# Antibody recognition of a Gemmatimonas PC4 domain protein

The target is the transcriptional coactivator p15 (PC4) C-terminal domain-containing protein from Gemmatimonas sp. SG8_17.

Target sequence: MPDDEIVVGSFPKNNREEVRVSLSKFKGYDLLGVRQWFRNEADEPRPSKSGITIRVDLLPELLELIEKAKAIAVEEGILELDEG

Starting antibody Fv, numbered sequentially along each chain: VH: QVQLQESGPGLVKPSETLSLTCTVSGGSISERGYDWGWIRQPPGKGLEWIGSIFHNRETDYNPSLKSRVTISVDTSKNQFSLKMNSMTAADTAVYYCARIRLLGVSELDQFPSAVVDYWGQGTLVTVSS VL: QSALTQPPSVSGAPGQRVAISCTGSSAFSFGSSYVHWYQQLPRTAPKLLIYGDSNRPSGVPDRFSGSQSGTSASLVITGLQPEDEADYFCQSYDIFGRSVVFGTGTKVTVL

The two are predicted to dock like this:
Amino acid sequence: MPDDEIVVGSFPKNNREEVRVSLSKFKGYDLLGVRQWFRNEADEPRPSKSGITIRVDLLPELLELIEKAKAIAVEEGILELDEG
Amino acid sequence: QVQLQESGPGLVKPSETLSLTCTVSGGSISERGYDWGWIRQPPGKGLEWIGSIFHNRETDYNPSLKSRVTISVDTSKNQFSLKMNSMTAADTAVYYCARIRLLGVSELDQFPSAVVDYWGQGTLVTVSS
Amino acid sequence: QSALTQPPSVSGAPGQRVAISCTGSSAFSFGSSYVHWYQQLPRTAPKLLIYGDSNRPSGVPDRFSGSQSGTSASLVITGLQPEDEADYFCQSYDIFGRSVVFGTGTKVTVL
Repeated sequence: MPDDEIVVGSFPKNNREEVRVSLSKFKGYDLLGVRQWFRNEADEPRPSKSGITIRVDLLPELLELIEKAKAIAVEEGILELDEG
Repeated sequence: QVQLQESGPGLVKPSETLSLTCTVSGGSISERGYDWGWIRQPPGKGLEWIGSIFHNRETDYNPSLKSRVTISVDTSKNQFSLKMNSMTAADTAVYYCARIRLLGVSELDQFPSAVVDYWGQGTLVTVSS
Repeated sequence: QSALTQPPSVSGAPGQRVAISCTGSSAFSFGSSYVHWYQQLPRTAPKLLIYGDSNRPSGVPDRFSGSQSGTSASLVITGLQPEDEADYFCQSYDIFGRSVVFGTGTKVTVL
């Protein structure tokens, strides 16, 4: 059995699939996973090969780039944030 | 290019301990992204993974062999070693040392896995009285 | 311990296509494991032939190809040549069992 995996959270991609964010260990490395999960014919959740796995020490750089992407998407009118 | 060479006795008496050493050249045993392992093959039969040692000195062992196997590393000599206790005739095999490349550690698009990318030449160990 | 099952032998004439199956237990099911393949020529160490289901390392001819679906994987050799006569092993990583697991092996005979 793998060491304790921490499922940080998830959000739906569509009616049948979700994206999960997790922290886990593999071969002495601490890993961040951002991965698509699906439900099989028996309605059991299963991981797909679609996603990324990176070492946790790269998490701050990834976060910085994601924040930049969000800011650019707003500036370019691609992403609209909620306004009352 | 990385090369691996097994060394140790070719003959072991029943009930005694096998001790093998793998010398790594052309690369550092401390390089990130790799485990170092031992795999054996009885004559005319298949491959059996014995165990691996990680960059942080932790080990994983084949559950069927775990009680009698120890793998260790000596970074100053760029070597790793296998000790297997209580040898029997069933342990007669070619023993390979191996570099195991870890997928999903350094590359963003990889699902976690382990693949042997370099094998030693193998050394025959015979267990006989 | 989980196992990967291969046919004990397959054969073909020069120029023909042969396929080697690799079938996993439930521990390898459903897209969570890569399958890797090794060629072992007589009296030599194995060498990596295919990794990550379908990738060929430099120097491996394109007549060797791999694929995977569910708990089953396949190595295909097209244009079979006499030097392809060897033992072939699949291998995967059982993340739950923390184990490197080899297939049972397939001897390819060139007629």

All structures here are predicted, and the binding outcomes are computed from their interfaces rather than measured.

## Round 1: heavy-chain F111E

Heavy-chain F111E is inferior by the score to its parent, the starting design. In CDR-H3, the F111 ring lies against target R35, whereas the glutamate variant cannot be placed reliably on the target. Although glutamate could pair with arginine, this site seems to need a ring's broad surface more than a complementary charge.

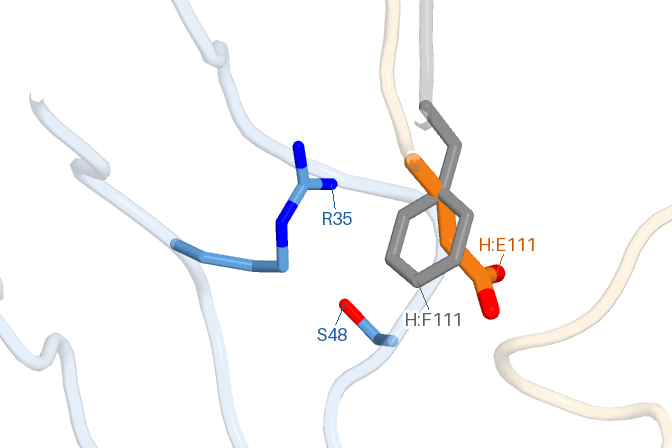
Heavy-chain F111E near target R35 and S48, with the old side chain gray, the new one orange and target residues blue. The close-ups each come from a single predicted structure, whose polar contacts are dashed; a bond that most other predictions lack is treated as absent in the text.

## Round 2: heavy-chain Q110F

With heavy-chain Q110F, predicted binding is improved. The CDR-H3 glutamine only grazes target R35 and T53. Phenylalanine settles against target Y29, L31, T53 and R55, and its backbone hydrogen-bonds to that of T53. The ring probably suits the nonpolar surfaces of these strand residues.

The pose also shifts. Heavy-chain D109 gains a salt bridge to target R35, heavy-chain F111 reaches target K49, and light-chain I95 bonds to the target M1 backbone. Heavy-chain V105 and L108 give up their packing. This variant becomes the parent.

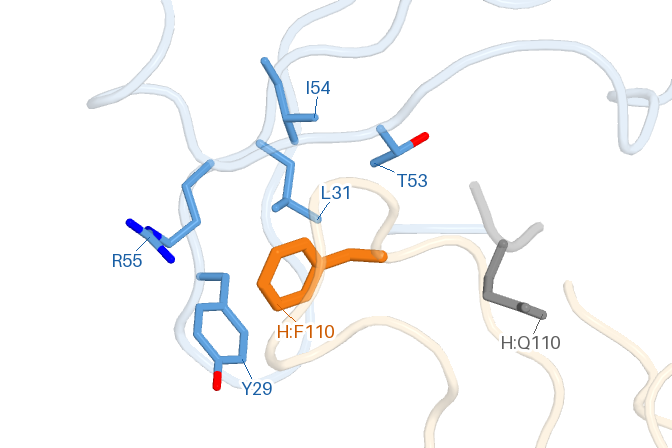
Heavy-chain Q110F with target Y29, L31, T53, I54 and R55, the old binder laid onto the new pose.

## Round 3: light-chain S32Y

The calculation disfavors light-chain S32Y. Serine in CDR-L1 touches target F38 and hydrogen-bonds to the target P47 backbone. Tyrosine keeps F38 and reaches target R46 but loses that bond. Backbone bonds from light-chain S33 to target K49 and from light-chain I95 to target M1 also disappear, suggesting that the bulky ring unsettles its surroundings. Serine stays.

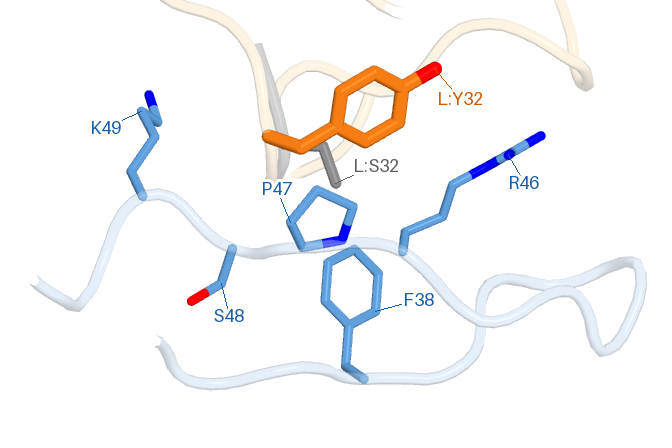
Light-chain S32Y beside target F38, R46, P47, S48 and K49.

## Round 4: heavy-chain F111H + light-chain G31D + S32E

Heavy-chain F111H + light-chain G31D + S32E comes out ahead in the prediction. Histidine preserves the ring contacts with target R35, P47 and K49. Light-chain D31 keeps glycine's backbone bond to target K49 and adds contact with target F38. Light-chain E32 trades serine's hydrogen bond for a salt bridge to target R46, while lying against F38 and P47. Nearby, light-chain F96 gains target W37, and light-chain I95 leaves target M1.

Acidic side chains plausibly suit this basic patch, but no single change can take the credit. All three enter the parent.

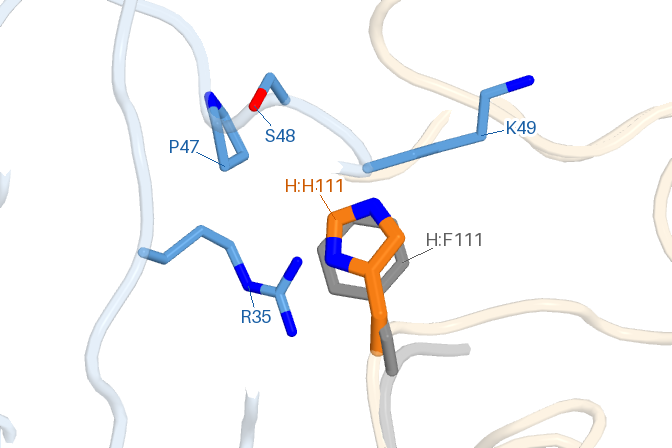
Heavy-chain F111H among target R35, P47, S48 and K49.

## Round 5: heavy-chain F110Q + H111F

Heavy-chain F110Q + H111F falls far behind the parent in the prediction. Restoring both original residues leaves no dependable model of the complex. The parent uses position 110 to cover target Y29, L31, T53 and R55, and position 111 to meet target R35, P47 and K49. Since F111 was accommodated in round 2, losing F110 is the likelier cause, though this pair does not isolate it. Neither reversion is kept.

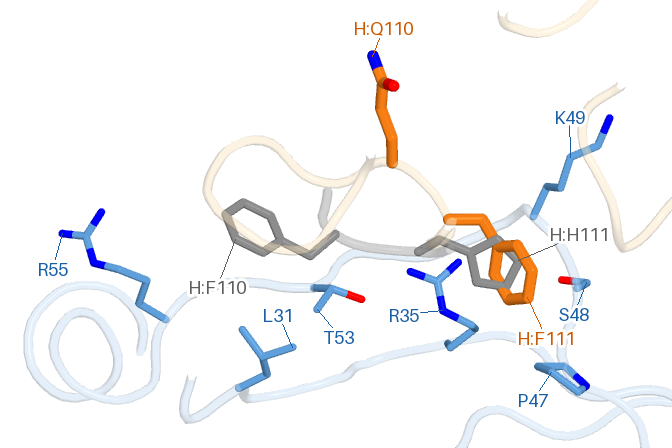
Heavy-chain F110Q + H111F with target L31, R35, P47, K49, T53 and R55.

## Round 6: heavy-chain D35N + H111W

Predicted binding is essentially unchanged by heavy-chain D35N + H111W. Neutralizing D35 in CDR-H1 removes its salt bridge to target K27, but heavy-chain E58 picks up that lysine and heavy-chain N56 bonds to its backbone. Tryptophan retains histidine's contacts and extends to target M1, while light-chain F96 loses target W37. Gains and losses may cancel, and the parent is retained.

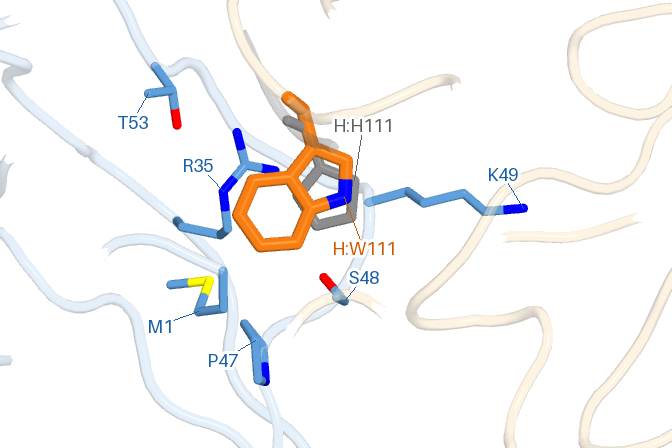
Heavy-chain H111W with target M1, R35, P47, K49 and T53.

## Round 7: heavy-chain G33S + D109W + light-chain F96M

Heavy-chain G33S + D109W + light-chain F96M is far inferior by the score. Glycine 33 only brushes target Y29, and serine finds no lasting partner. Tryptophan 109 still touches target I52 but lacks aspartate's salt bridge to target R35 and hydrogen bond to the target T53 backbone. In CDR-L3, methionine exchanges phenylalanine's contacts with target M1, W37, R46 and P47 for target P2 alone. Either loss could matter, and all three changes are discarded.

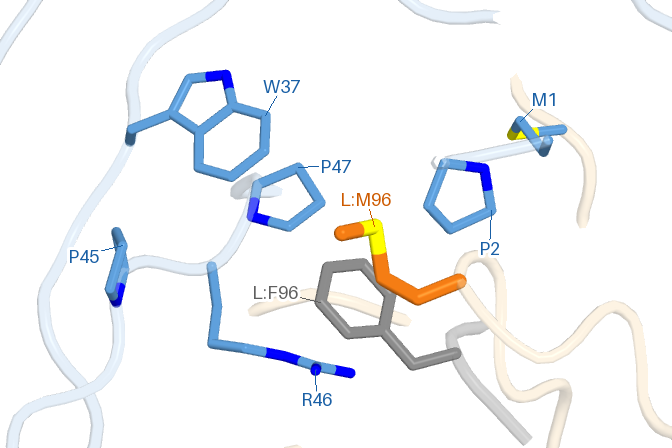
Light-chain F96M near target M1, P2, W37, R46 and P47.

## Round 8: heavy-chain G33R + D60E + light-chain D53M

Predicted binding is sharply reduced for heavy-chain G33R + D60E + light-chain D53M, and no credible docking emerges. In the parent, heavy-chain D60 in CDR-H2 pairs with target K27, and light-chain D53 in CDR-L2 pairs with target K49. The changes lengthen the first acid, remove the second and put a long cation beside target Y29. Their effects cannot be separated, and the parent stands.

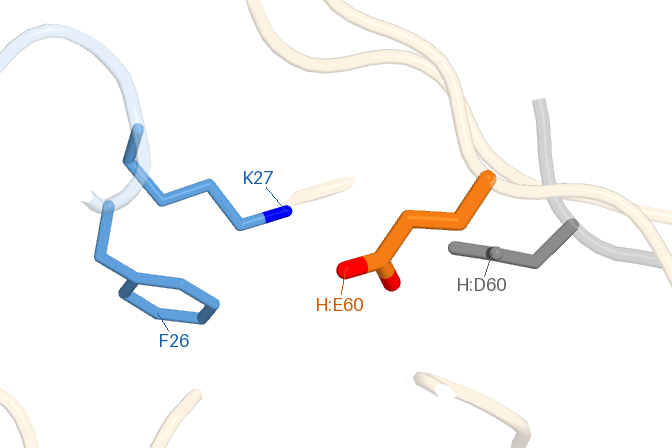
Heavy-chain D60E beside target F26 and K27.

## Round 9: light-chain Y34L

Light-chain Y34L is strongly disfavored by the calculation. The CDR-L1 tyrosine rests against target K49, and with leucine the binding mode becomes uncertain. An aromatic face can support a lysine's hydrocarbon stem and interact with its charge, a combination that leucine probably cannot reproduce. Tyrosine remains.

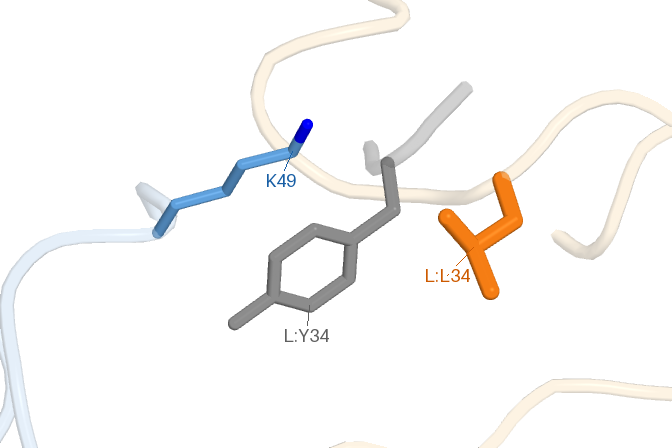
Light-chain Y34L next to target K49.

## Round 10: heavy-chain R32Y

Heavy-chain R32Y comes out about level with the parent in the prediction. Arginine and tyrosine both lean on target Y29 from CDR-H1, while heavy-chain H111 loses touch with target P47 in the variant. The new ring apparently offers little that arginine does not, and it is not adopted.

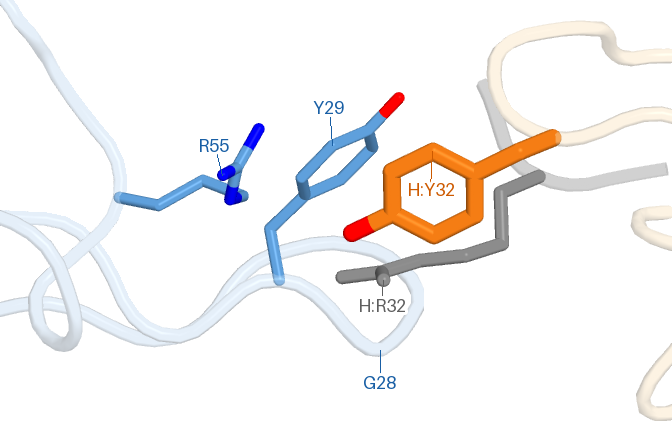
Heavy-chain R32Y near target G28, Y29 and R55.

## Round 11: heavy-chain D109S

With heavy-chain D109S, predicted binding is reduced. Aspartate pairs with target R35, touches target I52 and hydrogen-bonds to the target T53 backbone. The shorter, neutral serine merely skims target G51. Together with round 7, this suggests that the carboxylate helps secure CDR-H3, so D109 is kept.

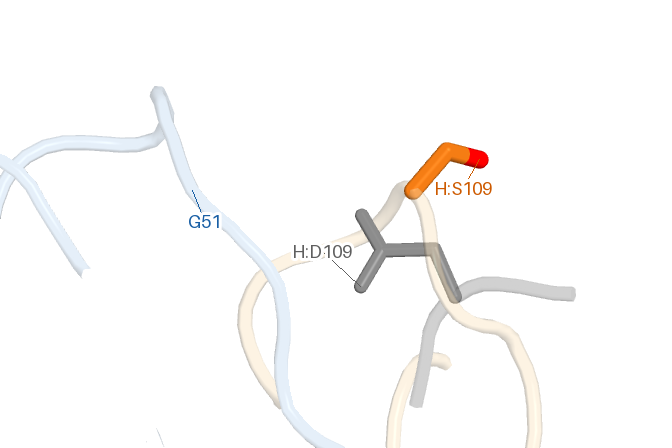
Heavy-chain D109S near target G51, the old binder laid onto the new pose.

## Round 12: light-chain D53L

By the score, light-chain D53L is greatly inferior. Leucine resembles aspartate in shape but cannot form its salt bridge to target K49, and the complex is no longer modelled with confidence. The charge pair therefore appears important, and its removal may also have contributed to round 8. The parent keeps D53.

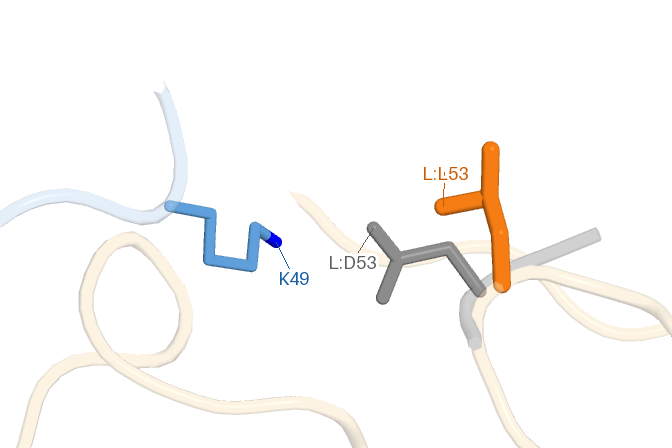
Light-chain D53L facing target K49.

## Round 13: heavy-chain R32D + light-chain F96R

The calculation favors heavy-chain R32D + light-chain F96R. Aspartate maintains contact with target Y29 and adds a hydrogen bond to it. Arginine abandons phenylalanine's contacts with target M1, W37 and P47 but forms a salt bridge to target E44. It also lies against target R46, despite their like charges.

Elsewhere, heavy-chain F54 meets target Y29, light-chain A27 hydrogen-bonds to target N40, and light-chain framework T71 touches target E41. The new polar pairings and wider footprint may explain the gain, though neither change is tested alone. Both pass into the parent.

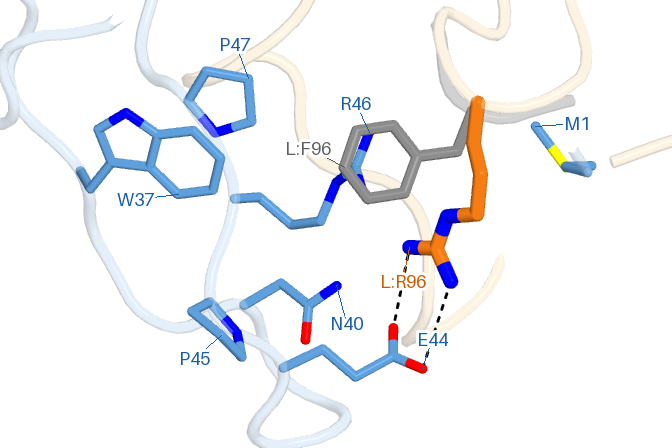
Light-chain F96R with target M1, W37, N40, E44, R46 and P47.

## Round 14: light-chain E32P

Light-chain E32P comes out far behind in the prediction, with no trustworthy placement on the target. Proline removes the glutamate that pairs with target R46 and lies along target F38 and P47. Because serine supported a complex without that charge, proline's backbone constraint may be an additional problem for CDR-L1. Glutamate is retained.

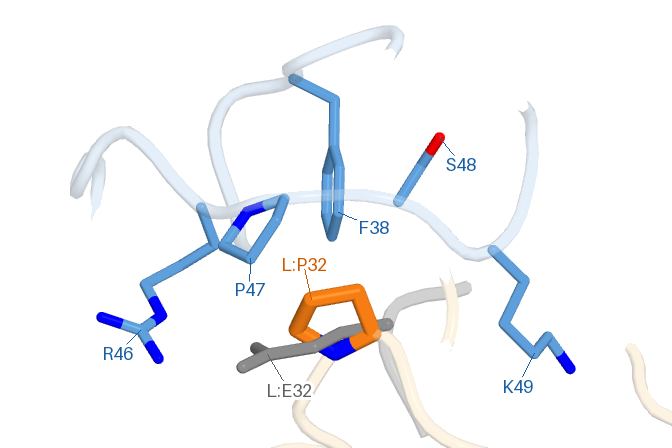
Light-chain E32P with target F38, R46, P47 and K49, the variant laid onto the earlier design's pose.

## Round 15: heavy-chain G33L

Heavy-chain G33L is superior by the score. Glycine hardly reaches target Y29, whereas leucine presses against it, plausibly filling space beside the ring with nonpolar surface. The serine and arginine tried here came with other changes, so they offer no clean comparison. In CDR-H3, P112 takes over contact with target F26 from L102 and L103, and D109 gains contact with target I52. Leucine is carried forward.

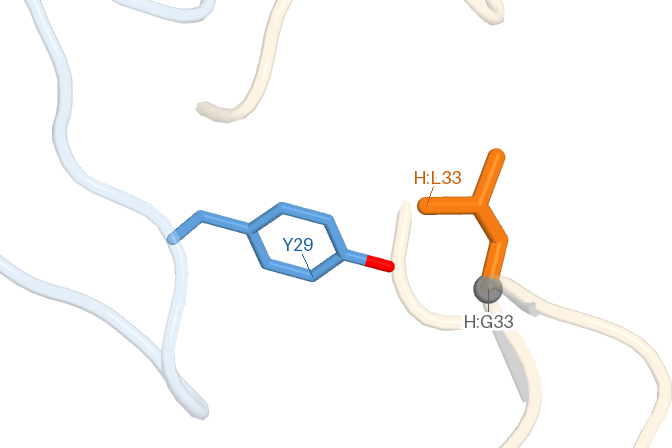
Heavy-chain G33L beside target Y29.

## Round 16: light-chain D31E

Light-chain D31E leaves predicted binding about the same. Either acid touches target F38 and makes a backbone hydrogen bond with target K49. The longer glutamate also approaches the like-charged target E17, with no evident net penalty. Aspartate stays.

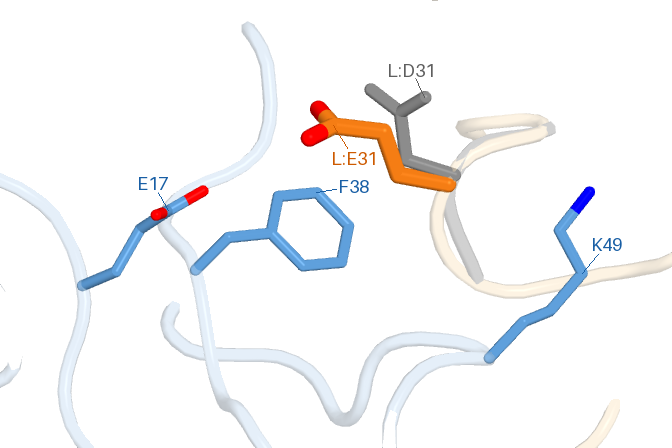
Light-chain D31E with target E17, F38 and K49.

## What the target wants from a binder

The best design comes from round 15 and carries heavy-chain R32D + G33L + Q110F + F111H and light-chain G31D + S32E + F96R. It is far superior to the start by the score, although its predicted interface is only moderately confident.

Final sequence: VH: QVQLQESGPGLVKPSETLSLTCTVSGGSISEDLYDWGWIRQPPGKGLEWIGSIFHNRETDYNPSLKSRVTISVDTSKNQFSLKMNSMTAADTAVYYCARIRLLGVSELDFHPSAVVDYWGQGTLVTVSS VL: QSALTQPPSVSGAPGQRVAISCTGSSAFSFDESYVHWYQQLPRTAPKLLIYGDSNRPSGVPDRFSGSQSGTSASLVITGLQPEDEADYFCQSYDIRGRSVVFGTGTKVTVL

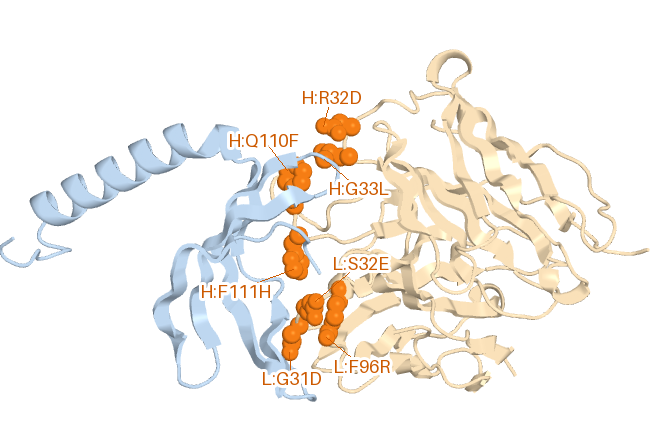
The final complex, with the target pale blue, the binder pale orange and side chains that differ from the start as orange spheres.

On the heavy chain, the predictions favor phenylalanine at 110 against target Y29, L31, T53 and R55, aspartate at 109 opposite target R35, and leucine at 33 against Y29. Position 111 appears to need a ring, with some latitude in size. Heavy-chain D35 and D60 pair with target K27, although D35 seems replaceable when another acid steps in.

On the light chain, they favor enclosing target K49 with the ring of Y34, the charge of D53 and a backbone bond from position 31, where either acid serves. Light-chain E32 opposite target R46, light-chain R96 opposite target E44 and heavy-chain D32 beside target Y29 are favored as parts of combined changes.

The predictions argue against leucine at light-chain 34 or 53, tyrosine or proline at light-chain 32, removing the acid at heavy-chain 109, and replacing the ring at heavy-chain 111 with glutamate.